Biochemist: The target is a DUF721 domain-containing protein from Gammaproteobacteria: MAVEFNRVKEGEFLRLLKTRAINKVIANQSTERNKFHVIAIIANTQTAFTVRHGRVDELRTWRLDQLAALLNKHGVTRFDVQMRGYSDSKK

The starting binder is a nanobody: ELQLVESGGGLVQAGGSLTVSCAASGFTFSNYSMGWSRQAPGKERELVAGIITSSLANHADTVKGRFTISRDNAKNTLYLQMNSLKPEDTAMYYCARARYLESLFNNKFDYWGQGTQVTVSG

Modelled complex:
Amino acid sequence: MAVEFNRVKEGEFLRLLKTRAINKVIANQSTERNKFHVIAIIANTQTAFTVRHGRVDELRTWRLDQLAALLNKHGVTRFDVQMRGYSDSKK
Amino acid sequence: ELQLVESGGGLVQAGGSLTVSCAASGFTFSNYSMGWSRQAPGKERELVAGIITSSLANHADTVKGRFTISRDNAKNTLYLQMNSLKPEDTAMYYCARARYLESLFNNKFDYWGQGTQVTVSG
Repeated sequence: MAVEFNRVKEGEFLRLLKTRAINKVIANQSTERNKFHVIAIIANTQTAFTVRHGRVDELRTWRLDQLAALLNKHGVTRFDVQMRGYSDSKK
Repeated sequence: ELQLVESGGGLVQAGGSLTVSCAASGFTFSNYSMGWSRQAPGKERELVAGIITSSLANHADTVKGRFTISRDNAKNTLYLQMNSLKPEDTAMYYCARARYLESLFNNKFDYWGQGTQVTVSG
């Protein structure tokens, strides 16, 4: 059964990283090839979270090095990177 | 050529079950998030469910517990299992490819299939 995916503001996301057991963290490539969304999957639950901007309902992105620094500051030492492949139908 | 082809729609009795499928081609299916949306006559198209990986998905509140999105990356196929169907589930169901993760929340996808009709009677 798939884990249910939600969006939260950055402050709540960082709180979850600090207070919950994390199964997996994924950096998911955005529309800009050097920018990534973050996804955290909470252990022993059927939930996962990504970050939205505080004032608008748009998903937050980071450069990969900036995301790695943010995650490491909050105790994450491993994460997967999901990149979009180059596709003939996408230019 | 990019294609999304839905199938498996039909007439079903209220309380029944149905699986719709979407065959994808022309792109690397496993690299993309996917979604199902539906449009009933006279209504706006609405997001039903989205899926990032085989284990990571979201469902609209109106279908949680009844519908399950899934994918088989080996077969390039997206599925929607619909249980406990109600007359208000009657709609054209569209397979969609997400260029952006936001699609799974805002229903704005970059490619849409032609749709498959689901009609729930009684």

How does it sit?

Structural biologist: All structures and outcomes here are computed predictions, not measurements. Numbering is sequential along each chain, with no antibody scheme. In the binder's CDR2 loop, A57 pairs backbones with target V3 and F5, L56 rests against target V3 and I41, and H59 hydrogen-bonds to target E4. Binder I52 and N58 gather around target F5, along with L101 and F105 from CDR3.

Biochemist: Is this binder improved by N to H at position 31?

Structural biologist: It appears not; predicted binding is about the same. In CDR1, N31 only grazes target Q82 and G85, and histidine finds no lasting partner. The start remains the running best.

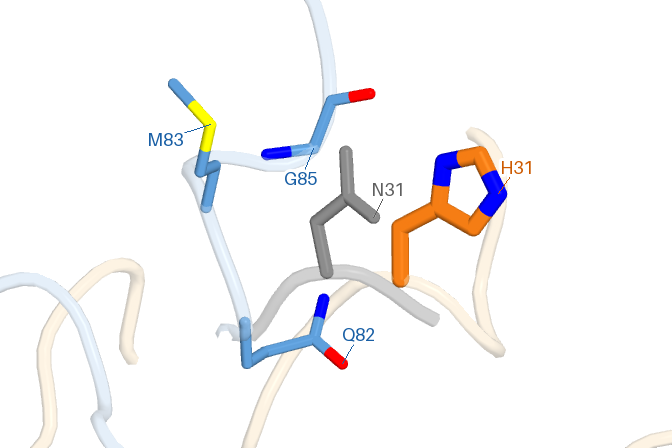
N to H at position 31 near target Q82 and G85, with the old side chain gray, the new orange and target residues blue. Only one of the repeated predictions is pictured each time, with dashes for its possible hydrogen bonds; the description keeps to bonds found in a majority of the models.

Biochemist: Does the mutant with L to V at position 56, L to G at 101 and E to Q at 102 enhance binding?

Structural biologist: No, it reduces predicted binding. The mutant cannot be placed reliably, so its contacts are unknown. Shortening L56 and stripping away L101, which touches target F5, H37 and L59, plausibly sacrifices hydrophobic packing.

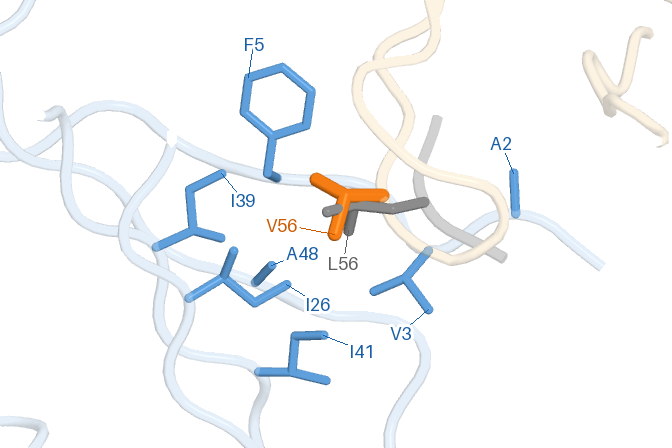
L to V at position 56, near target V3, F5 and I41.

Biochemist: Judge L to I at position 56 with L to M at 101: does binding drop?

Structural biologist: No, it is predicted to climb, and this becomes the running best. I56 keeps target V3 and I41 and adds F5 and A48. Long, flexible M101 retains leucine's partners and reaches target N28, I39 and T50. Both seem to fit the strand surface more fully, though neither earns separate credit.

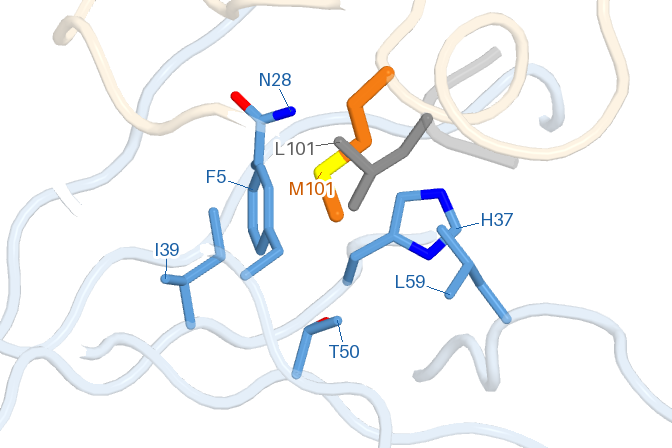
L to M at position 101, among target F5, N28, H37 and I39.

Biochemist: How would you classify F to G at position 27, I to V at 56 and E to D at 102?

Structural biologist: Strongly affinity-reducing, as modelled. V56 no longer reaches target I41 or A48, and the shorter D102 loses a hydrogen bond to the target's T31 backbone. Position 27 has no stable target contact either way, although glycine might loosen CDR1.

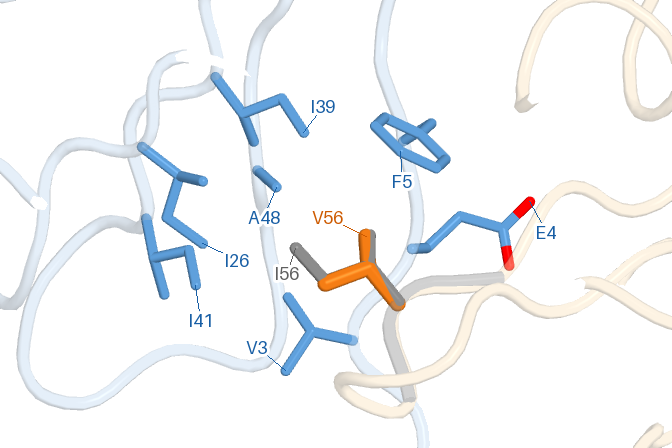
I to V at position 56, near target V3, F5, I41 and A48.

Biochemist: Is binding enhanced by A to T at position 57 with H to Y at 59?

Structural biologist: No, predicted binding is greatly diminished. T57 keeps the backbone pairing and adds a hydrogen bond to target V3, but Y59 merely leans on target E4, where histidine made hydrogen bonds. That loss is the likelier cause.

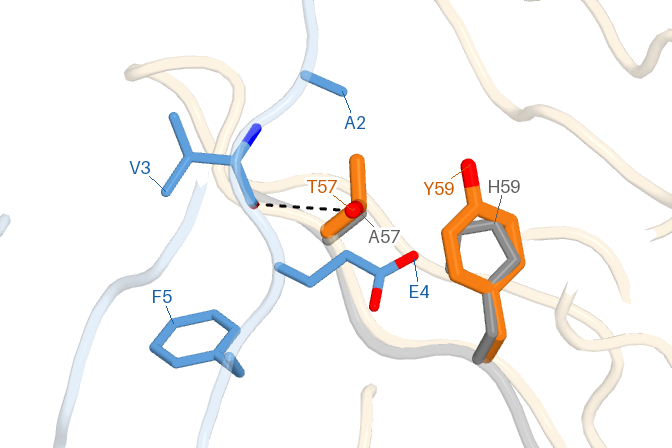
A to T at position 57 and H to Y at 59, beside target V3 and E4.

Biochemist: Is the binder improved by S to D at position 33?

Structural biologist: It appears so, with a large predicted gain. Serine has no steady partner, whereas aspartate forms a salt bridge with target R84, probably anchoring CDR1 through complementary charge. Binder R99 also gains hydrogen bonds to that arginine. D33 joins the running best.

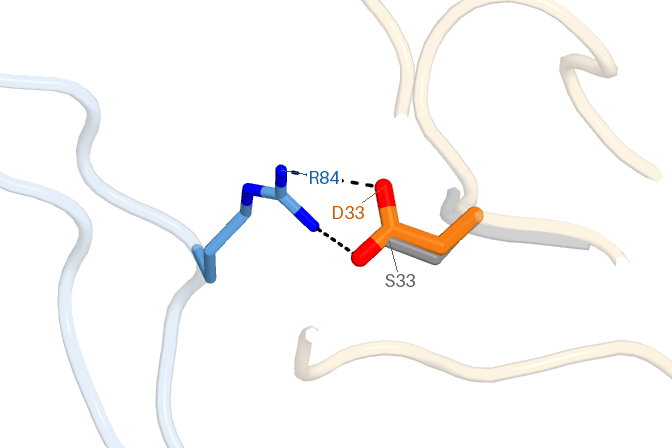
S to D at position 33, with target R84.

Biochemist: Does I to L at position 56 with N to M at 58 enhance binding?

Structural biologist: No, it reduces computed binding. L56 keeps isoleucine's partners and adds target I39, while M58 still meets target F5, so the local contacts don't explain it. The cost may lie with binder M101, which loses target F5 and N28.

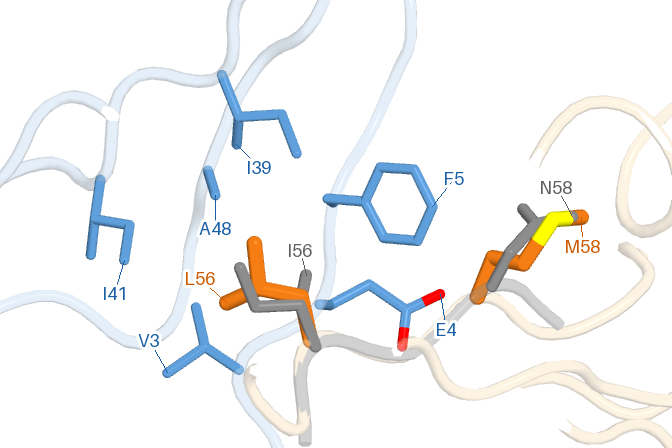
I to L at position 56 and N to M at 58, near target F5 and I39.

Biochemist: Judge I to H at position 56, N to Y at 58 and Y to K at 100: does binding drop?

Structural biologist: Yes, predicted binding drops sharply. The more polar H56 retains only target I41, bulky Y58 meets target V3 and F5, and the binder shifts. K100 just brushes target T31, where tyrosine lay across S30, T31, R84 and Y86.

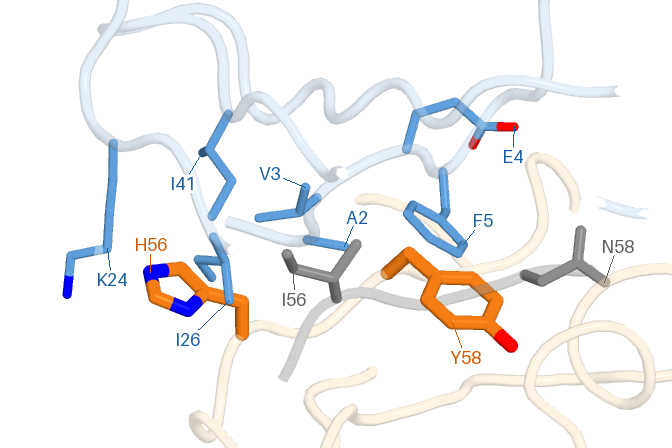
I to H at position 56 and N to Y at 58, near target V3, F5 and I41.

Biochemist: Classify the mutant with D to N at position 33 and A to T at 57.

Structural biologist: Affinity-reducing, by prediction. T57 adds hydrogen bonds to target V3 and E4, but N33 loses the salt bridge to target R84. Asparagine is about aspartate's size, suggesting that the charge is what matters.

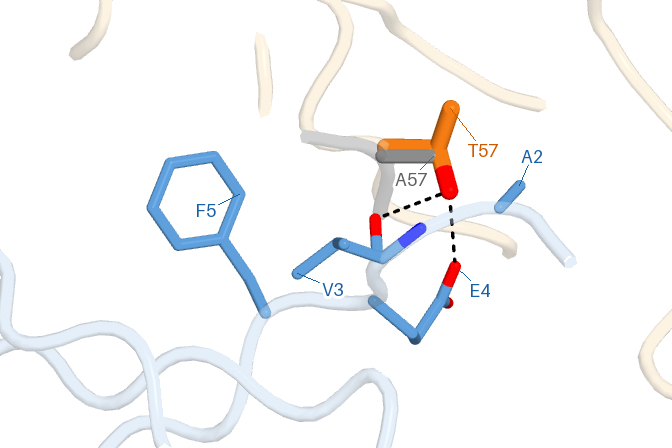
A to T at position 57, beside target V3, E4 and F5.

Biochemist: Is binding enhanced by Y to S at position 100?

Structural biologist: No, it is expected to be much diminished. Serine scarcely reaches target T31 and R84, giving up the ring's broad packing and a hydrogen bond to the target's G85 backbone. Binder R99 also loses part of its hold on target R84.

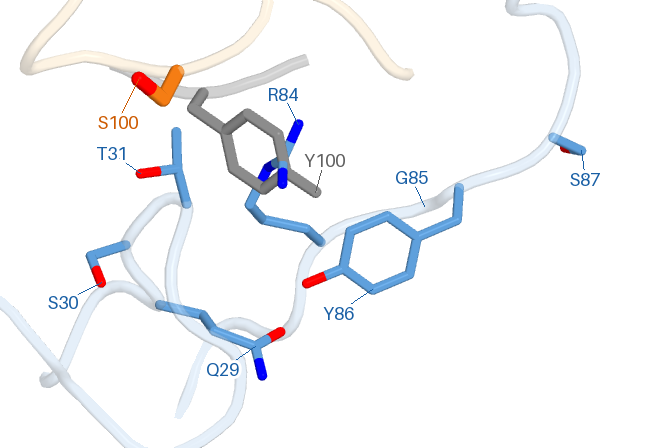
Y to S at position 100, near target T31, R84 and Y86.

Biochemist: Is the binder improved by N to G at position 58 with F to Y at 105?

Structural biologist: It appears not; modelled binding worsens greatly. Y105 keeps target F5, R7 and L59, but G58 only skims target F5. The binder shifts, and A57 loses its backbone pairing. Glycine's flexibility or tyrosine's added hydroxyl could be responsible.

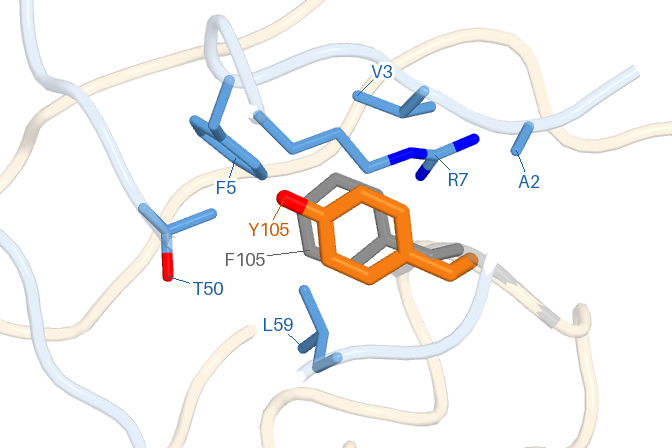
F to Y at position 105, near target F5, R7 and L59.

Biochemist: Does I to S at position 56 enhance binding?

Structural biologist: No, it greatly reduces predicted binding. Isoleucine fills a hydrophobic patch formed by target V3, F5, I41 and A48. Small, polar serine makes only glancing contact with the last two, probably leaving the patch poorly covered.

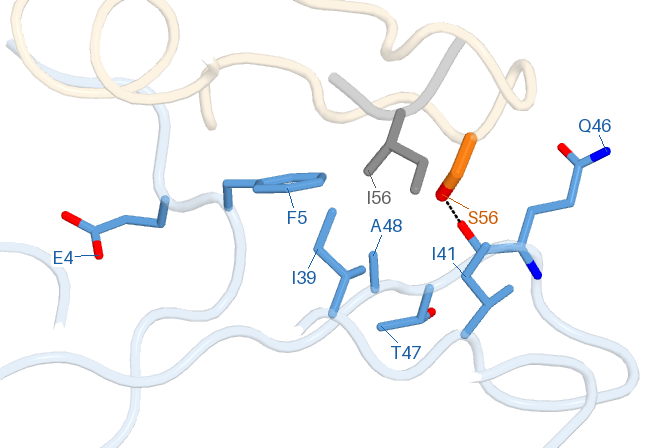
I to S at position 56, near target F5, I41 and A48.

Biochemist: Judge I to A at position 56: does binding drop?

Structural biologist: Yes, computed binding drops steeply. Of isoleucine's partners, alanine keeps only target F5. Being nonpolar is apparently insufficient without the bulk to span the patch.

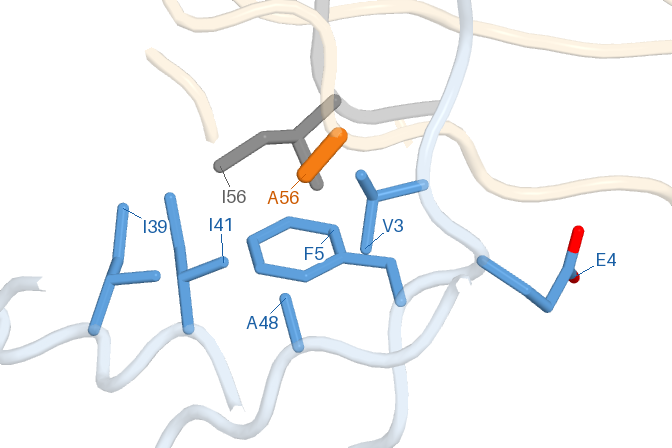
I to A at position 56, near target V3, F5 and I41.

Biochemist: Classify D to E at position 33 with F to Y at 105.

Structural biologist: Strongly affinity-reducing, in the prediction. E33 preserves the salt bridge and adds a hydrogen bond to target N28, while Y105 loses target F5. Lost aromatic packing is a plausible cause, but the longer acid may also contribute.

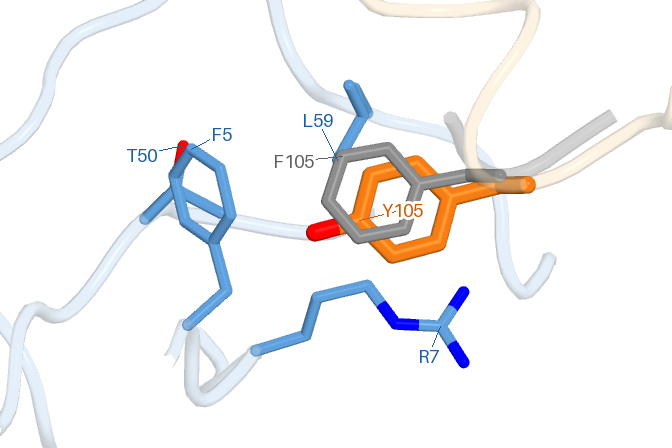
F to Y at position 105, with target F5, R7 and L59.

Biochemist: Is binding enhanced by T to H at position 53, H to Y at 59 and R to E at 99?

Structural biologist: No, modelled binding is far weaker. H53 settles against target Q82, but Y59 forfeits the hydrogen bonds to target E4, and the charge-reversed E99 leaves target R84 for T31. Either loss could outweigh the new packing.

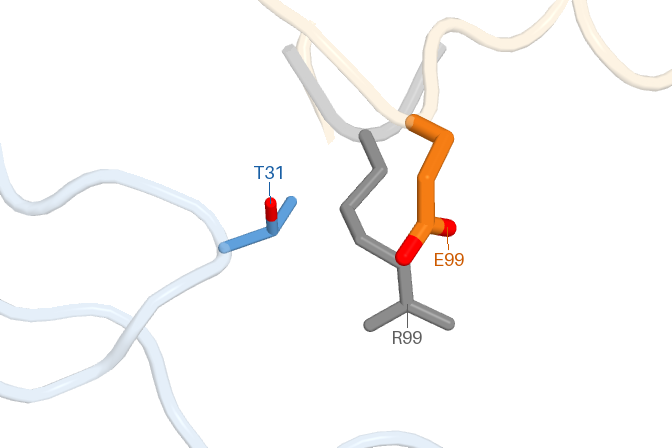
R to E at position 99 near target T31, with the old binder laid onto the new pose.

Biochemist: Is the binder improved by S to F at position 55, M to V at 101 and L to F at 104?

Structural biologist: It appears not; predicted binding is much worse. F55 gains packing against target V3 and I41, but short V101 keeps only target H37, and F104 loses leucine's contact with target F5. The extra CDR2 contact seemingly cannot replace CDR3's coverage.

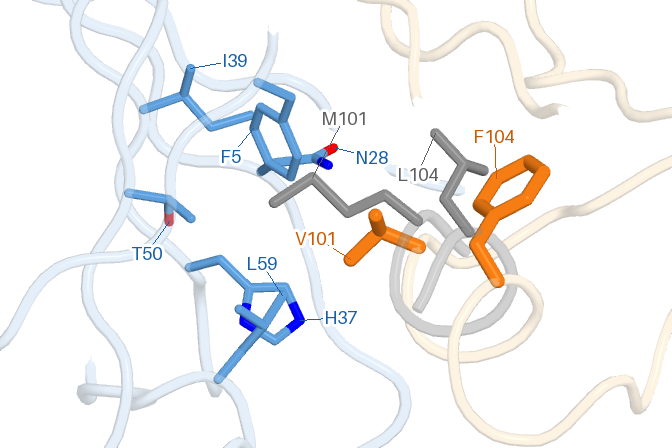
M to V at position 101 and L to F at 104, near target F5 and H37.

Biochemist: Does the mutant with S to A at position 54, S to G at 55 and A to T at 57 enhance binding?

Structural biologist: Yes, it enhances predicted binding and becomes the running best. Positions 54 and 55 touch the target only lightly, before and after. T57 keeps the backbone pairing, while its hydroxyl bonds to target E4 and the V3 backbone. That may help, but earlier mutants containing T57 fare worse, and none isolates it.

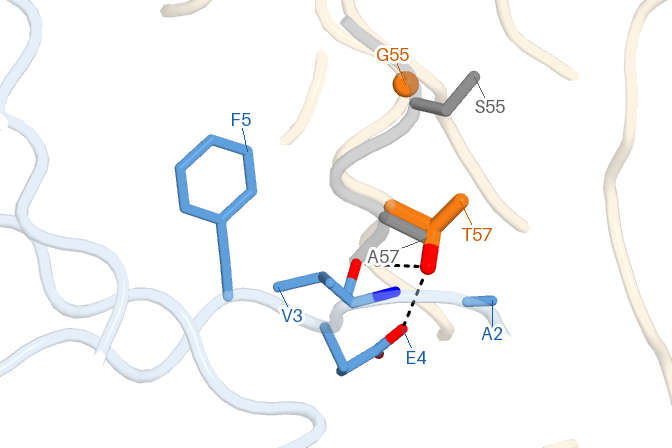
A to T at position 57 and S to G at 55, beside target V3 and E4.

Biochemist: Judge Y to Q at position 100: does binding drop?

Structural biologist: No, it is predicted to hold about steady. Glutamine gives up target Q29 and R84 but keeps S30 and T31, adds H37 and hydrogen-bonds to the T31 backbone, perhaps an even trade. The running best keeps Y100.

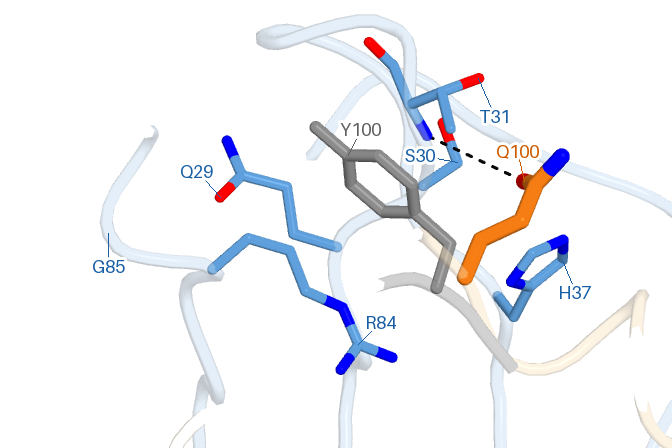
Y to Q at position 100, near target S30, T31 and H37.

Biochemist: Classify Y to P at position 32 with Y to H at 100.

Structural biologist: Strongly affinity-reducing, as computed. H100 retains only target T31, and P32 loses a faint contact with target R84. Proline might also distort the backbone beside binder D33, so blame cannot be divided.

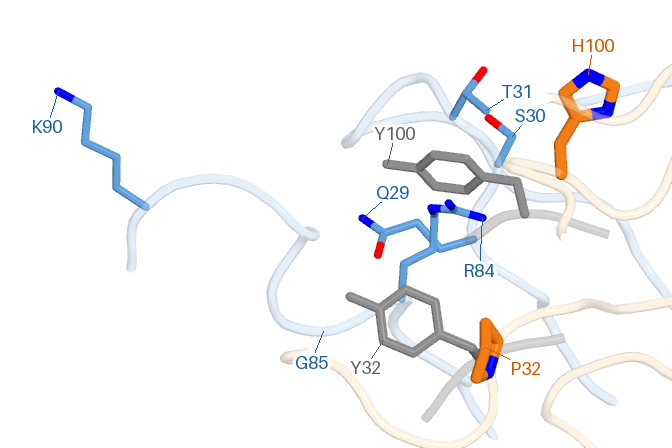
Y to H at position 100 and Y to P at 32, near target T31 and R84.

Biochemist: Which design is best overall?

Structural biologist: The one carrying D33, A54, G55, I56, T57 and M101: ELQLVESGGGLVQAGGSLTVSCAASGFTFSNYDMGWSRQAPGKERELVAGIITAGITNHADTVKGRFTISRDNAKNTLYLQMNSLKPEDTAMYYCARARYMESLFNNKFDYWGQGTQVTVSG

It is predicted to bind far better than the start, with a confidently modelled interface.

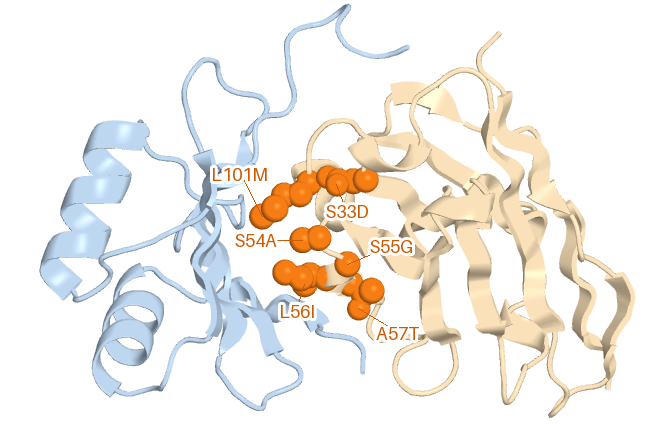
The final complex, target pale blue and binder pale orange, with side chains that differ from the start as orange spheres.

Biochemist: So what does this target want from a binder?

Structural biologist: The predictions favor hydrophobic coverage around target F5, with isoleucine at binder position 56 and methionine at 101, supported by I52, L104 and F105. They favor backbone pairing at 57, where threonine fits alongside small residues at 54 and 55, and histidine at 59 to hydrogen-bond with target E4. The clearest single gain is aspartate at 33 facing target R84, which binder R99 also holds. Near target T31, they favor tyrosine or glutamine at 100 and glutamate at 102.

Substitutions to avoid are small residues at 56 and serine at 100. Shortening 101, removing the charge at 33, and placing tyrosine at 59 or 105 also look unfavorable, though that evidence comes only from combined substitutions.